Designing a minibinder against a bacterial DUF4251 domain-containing protein

Target sequence: MKYLVLFLMSMFPLLSISAQNLEKMDSVQRNKYLIDLSSEVIKTMGPGYYRNTHPTISEGVFKSNDGRAKIKKNIGRKYYEIKYPYDKSKETLEFDFSAKVRIWKDTGEPCDVIFGNGYGKNFFFSSYKEQTKSRTATDKVPYQQVQNANKNIGTK

Starting design, 85 residues: MDLDELVVKIEKGEVDVEAALTNLSDEELHALFRKARAAASRYSDIEYPSQDDEDYEGLPPEELRLYKGARDVVFEGDRRRAERQ

All structures here were modeled, so every effect on binding should be read as a prediction, not a measurement.

The starting design met the target through two helices and the long loop between them. From helix 3, binder H30 and F33 touched target E94. In the loop, binder Y48, P49, Q51 and D52 lay along the target strands carrying D112, I114 and Y119 to K121. From helix 4, binder V74 and D78 rested against target N117. Mutations below are always in the binder, and each variant was built on and compared with the best design so far.

1. Y48H came out behind in the prediction. The loop tyrosine had hydrogen-bonded to target D112 and packed against D112, I114, G120 and K121. Histidine kept only the I114 contact, probably because its shorter side chain could not span the same surface.

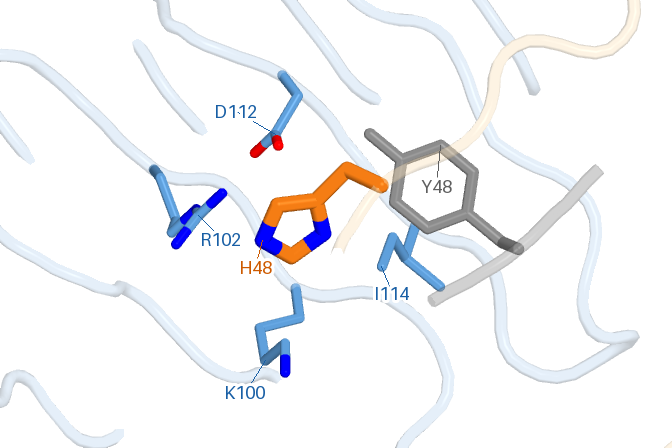
Y48H near target K100, R102, D112 and I114, with the old side chain overlaid in gray, the new one in orange and target residues in blue. Dashes in these pictures mark polar contacts in a single prediction; the description keeps to bonds found in a majority of the models.

2. Q85Y underperformed in silico. The C-terminal glutamine had only grazed target Y143, and tyrosine found no lasting partner. Binder S44 also lost its hydrogen bond to target D66, though the contacts do not show why.

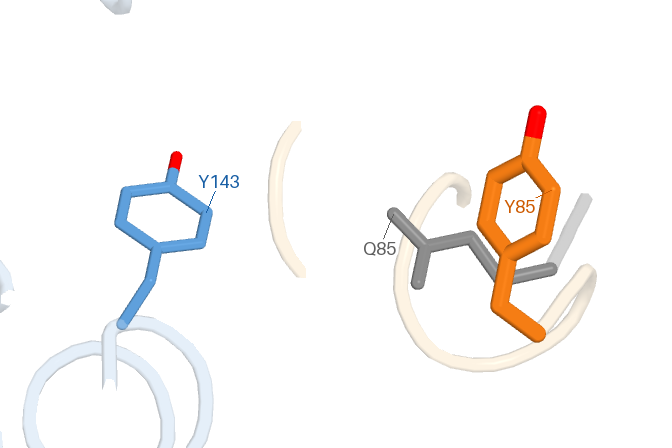
Q85Y beside target Y143.

3. G77R was expected to be a much stronger binder and became the best design so far. Glycine in helix 4 had made no stable contact, whereas arginine formed a salt bridge with target E94. The binder shifted, gaining contacts with target S64 and N65 while giving up some with R68, K121 and N122. Pairing a long, positive side chain with the glutamate plausibly drove the gain, and replacing glycine may also have steadied the helix.

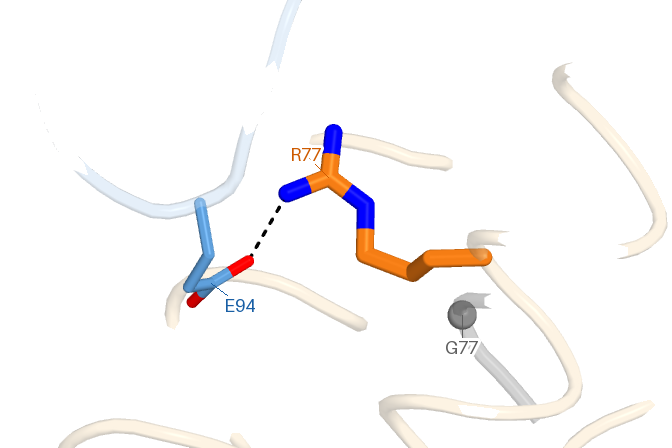
G77R with target E94.

4. Y56M/V74A came out ahead in the prediction, and both mutations were carried forward. In the loop, methionine brushed target R68 where tyrosine had had no regular partner. In helix 4, alanine kept valine's packing on target N117 and Y119 but left G118. As the pose adjusted, binder E47 gained a salt bridge to target R102, and binder Q51 gained hydrogen bonds to the backbone of target M45 and G120. A smaller residue at 74 may have let the binder settle better, but neither mutation was tested alone.

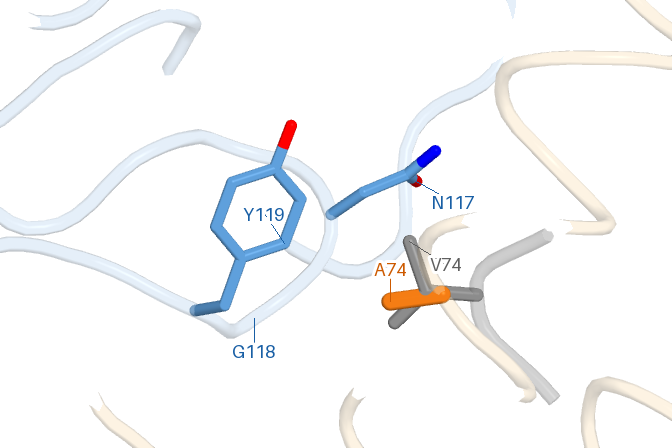
V74A with target N117, G118 and Y119.

5. F33E/D78Y fell far behind in the prediction, and no reliable bound arrangement emerged. Binder F33 had packed on target E94 and G118, and binder D78 had hydrogen-bonded to target Y49, N117 and Y119. A glutamate beside E94 could be repelled, and a bulky tyrosine might not fit the aspartate's polar site. Either or both could have been responsible.

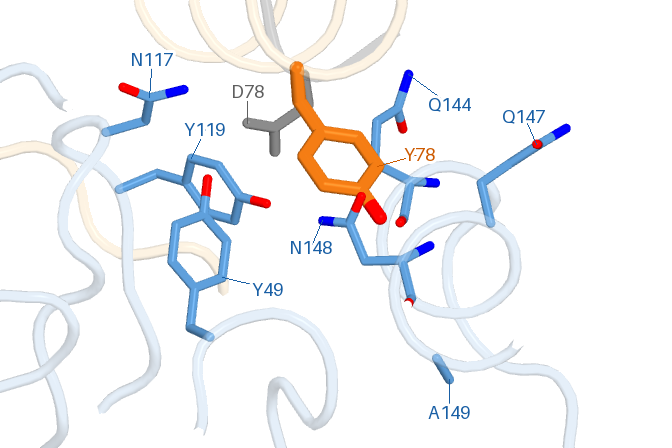
D78Y laid onto the earlier design's pose, near target Y49, N117 and Y119.

6. P49T was expected to be a much weaker binder. The loop proline had packed on target Y119 and shared a backbone hydrogen bond with G120. Threonine instead touched G118 and hydrogen-bonded to its backbone, and the binder moved. Proline restricts backbone rotation, so it may have held the loop in a shape suited to this strand.

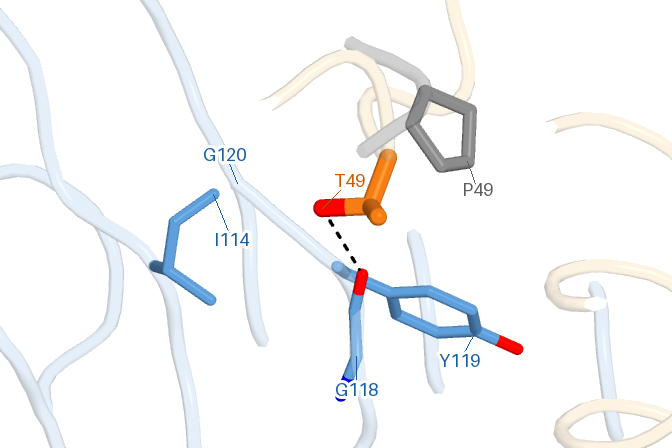
P49T with target I114, G118, Y119 and G120.

7. D45N/D55T underperformed heavily in silico. Of these two loop aspartates, D45 had packed on target S64 and N65 and hydrogen-bonded to N65, while asparagine only skimmed N65 and D66. At 55, threonine kept the contacts with target R68 and F125 but lost the K121 salt bridge and the N122 packing. Removing the charge beside a lysine was a plausible cost, although the paired change and altered pose leave the cause open.

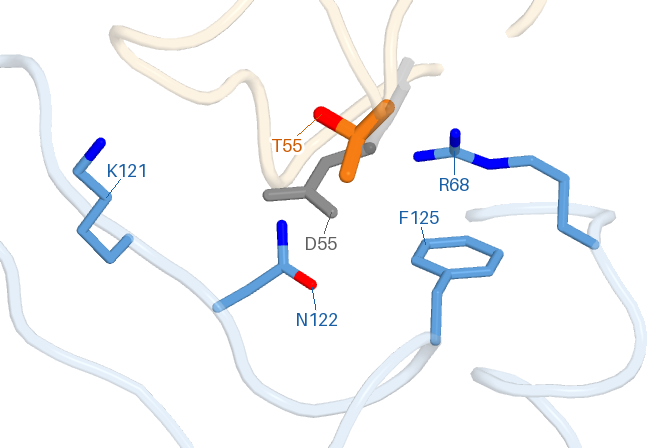
D55T with target R68, K121, N122 and F125.

8. I46Y/G58S came out well behind in the prediction. Isoleucine had rested on target D66, whereas tyrosine packed on I71 and F124 and hydrogen-bonded to N122. Position 58, also in the loop, stayed at the fringe of target R68. The binder shifted, and its P49 lost hold of target Y119 and G120. The new aromatic contacts may have come at the expense of the loop's placement, though losing a flexible glycine could also have mattered.

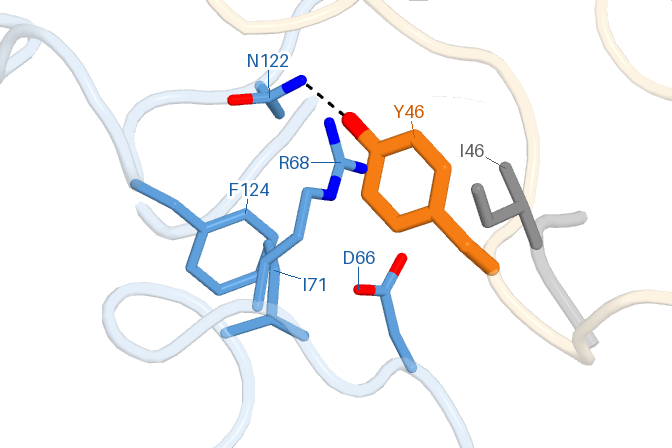
I46Y with target D66, R68, I71, N122 and F124.

9. With S50D/R77K, a far weaker binder was expected. The loop serine had lightly touched target G120 and K121, while aspartate packed on Y119. Lysine at 77 preserved the salt bridge to target E94. In the altered pose, however, binder P49 lost its contacts with target Y119 and G120, and binder E47 parted from target R102. This suggests a disturbed loop, but does not establish that lysine can replace arginine.

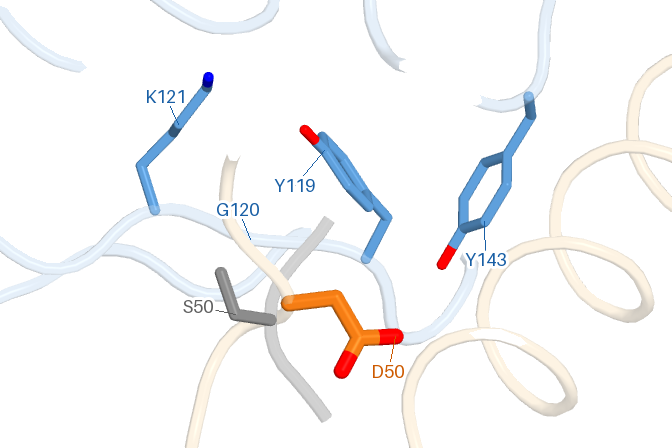
S50D with target Y119, G120, K121 and Y143.

10. R37K/R79T finished about level in the prediction and was not kept. In helix 3, lysine grazed target F95 just as arginine had. In helix 4, threonine made slight contact with target K151 where arginine had had no consistent partner. Both positions were peripheral, which probably explains the tolerance.

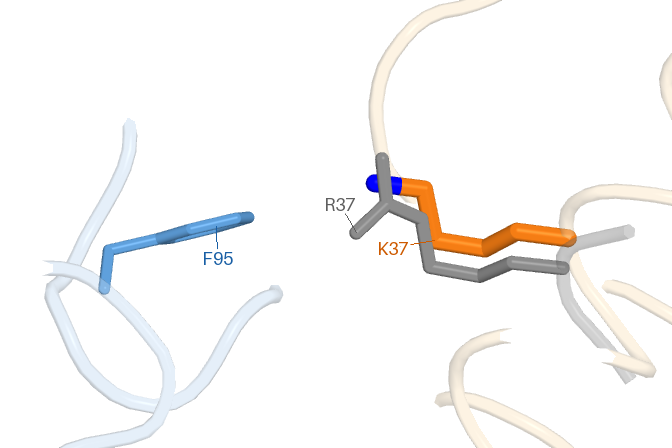
R37K beside target F95.

11. Y48A underperformed in silico. Alanine still touched target D112, I114 and G120, and in a shifted pose it reached K121 and made backbone hydrogen bonds with N122. Like histidine, however, it lacked tyrosine's hydrogen bond to D112, and the new contacts apparently did not compensate.

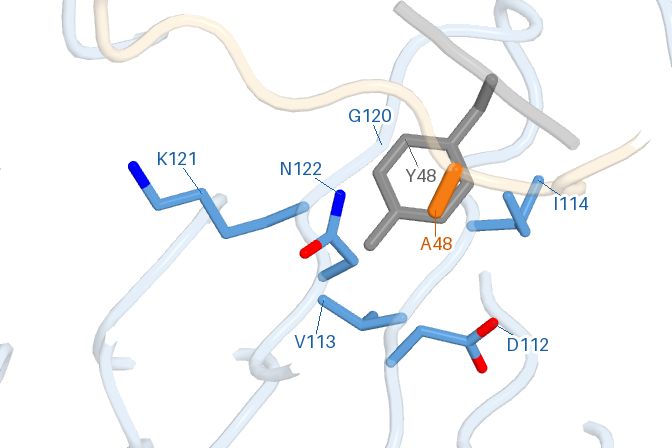
Y48A, with the old binder overlaid on the new pose, near target D112, I114, G120, K121 and N122.

12. P49L came out far behind in the prediction. Leucine kept proline's contacts with target Y119 and G120 and added packing and a backbone hydrogen bond at G118. Nearby, binder Q51 lost its contacts with target M45 and K121. Since threonine and leucine both fared badly, proline's value probably lay in shaping the loop as well as in what it touched.

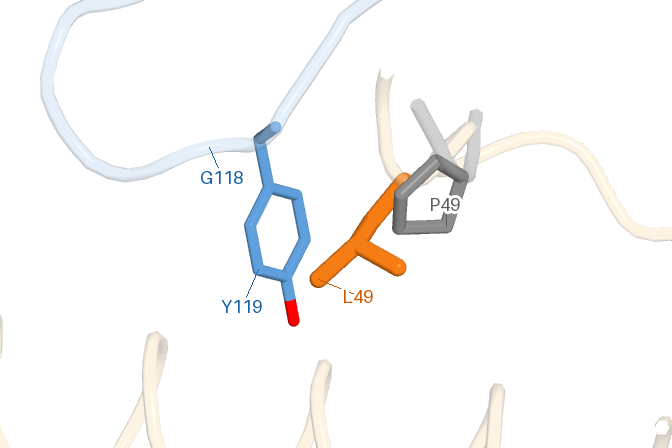
P49L with target G118 and Y119.

13. Q51F was expected to bind much more weakly. The loop glutamine had hydrogen-bonded to the backbone of target M45 and G120 and packed on Y119 and K121. Phenylalanine kept only Y119 of these and touched D139 and P142 instead. The binder moved, and its D55 lost the salt bridge to target K121. A nonpolar ring cannot replace an amide's hydrogen bonding, which may have unseated this stretch.

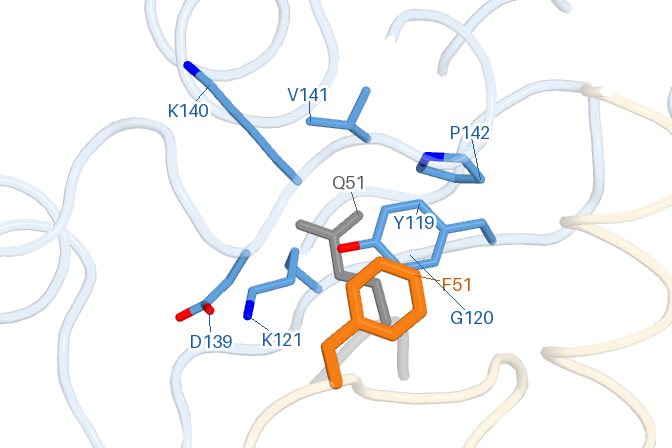
Q51F with target Y119, G120, K121, D139 and P142.

14. Y48F/Q51F also lagged far behind in silico. In a changed pose, F48 merely packed on target D112, having no hydroxyl to bond with it, and F51 kept none of glutamine's contacts. Because Q51F alone had been so costly, this variant could not reveal the hydroxyl's own worth.

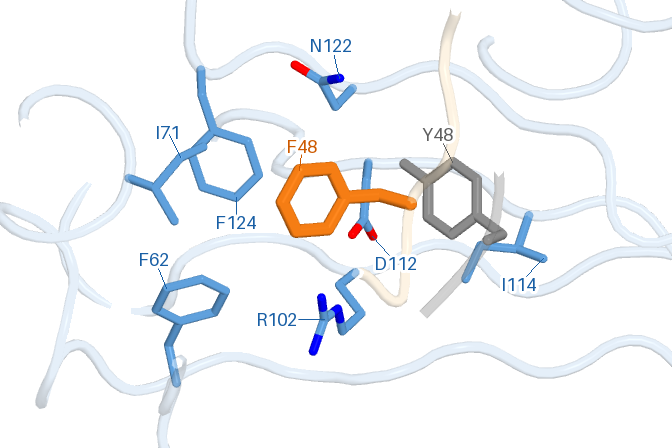
Y48F, with the old binder overlaid on the new pose, near target R102, D112, I114 and N122.

15. For F33L, the prediction was a much weaker binder. The phenylalanine in helix 3 had lain against target E94 and G118, but leucine scarcely reached E94. The binder repositioned, and its R37 took up contacts with target E94, N117 and G118, while loop bonds to target R102, G120 and M45 disappeared. Hydrophobicity alone seemed insufficient, and the broad ring probably helped seat the helix.

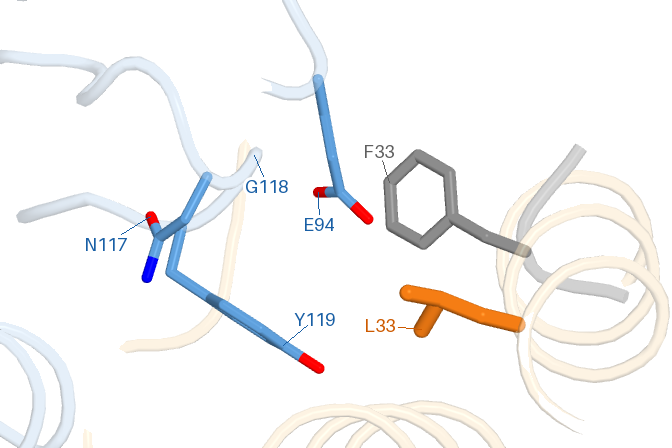
F33L with target E94, N117, G118 and Y119.

16. S44G/D78N came out far behind in the prediction. Loop position 44 exchanged a faint contact with target N65 for one with K63. In helix 4, asparagine abandoned aspartate's hydrogen bonds to target Y49, N117 and Y119 and bonded to Q144 as the pose changed. The carboxylate may have been needed to accept those bonds, but added flexibility from glycine could also have contributed.

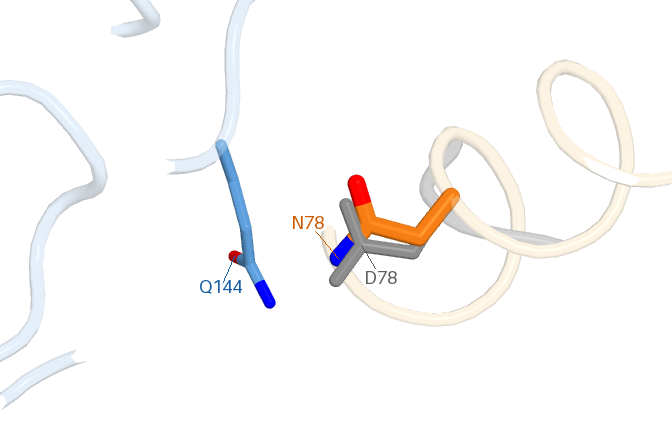
D78N, with the old binder overlaid on the new pose, beside target Q144.

The best design overall was variant 4, carrying Y56M/V74A/G77R. It far outperformed the starting design in silico, and its interface was modeled with confidence.

Final design: MDLDELVVKIEKGEVDVEAALTNLSDEELHALFRKARAAASRYSDIEYPSQDDEDMEGLPPEELRLYKGARDVAFERDRRRAERQ

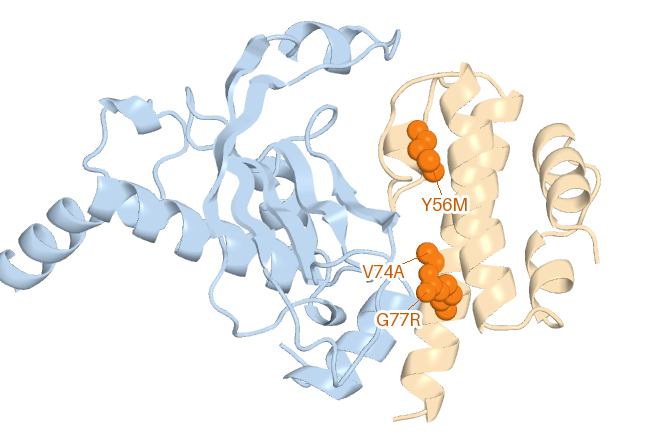
The whole final complex, with the target in pale blue, the binder in pale orange and side chains that differ from the start as orange spheres.

For this target, the predictions favored a loop fitted closely to the strands from D112 to N122, with a helical anchor at E94. In the binder's loop, that meant tyrosine at 48 to bond with target D112, proline at 49 against target Y119 and G120, and glutamine at 51 to reach the backbone of target M45. On the binder's helices, it meant arginine at 77 to pair with target E94 and phenylalanine at 33 against target E94 and G118.

With less certainty, since these positions changed only in pairs, the predictions favored a small residue at binder 74, aspartate at binder 55 beside target K121, and aspartate at binder 78 among target Y49, N117 and Y119. They argued against shrinking binder 33 or 48, replacing the proline, putting an aromatic ring at 51, or accepting new contacts that pulled the loop out of place.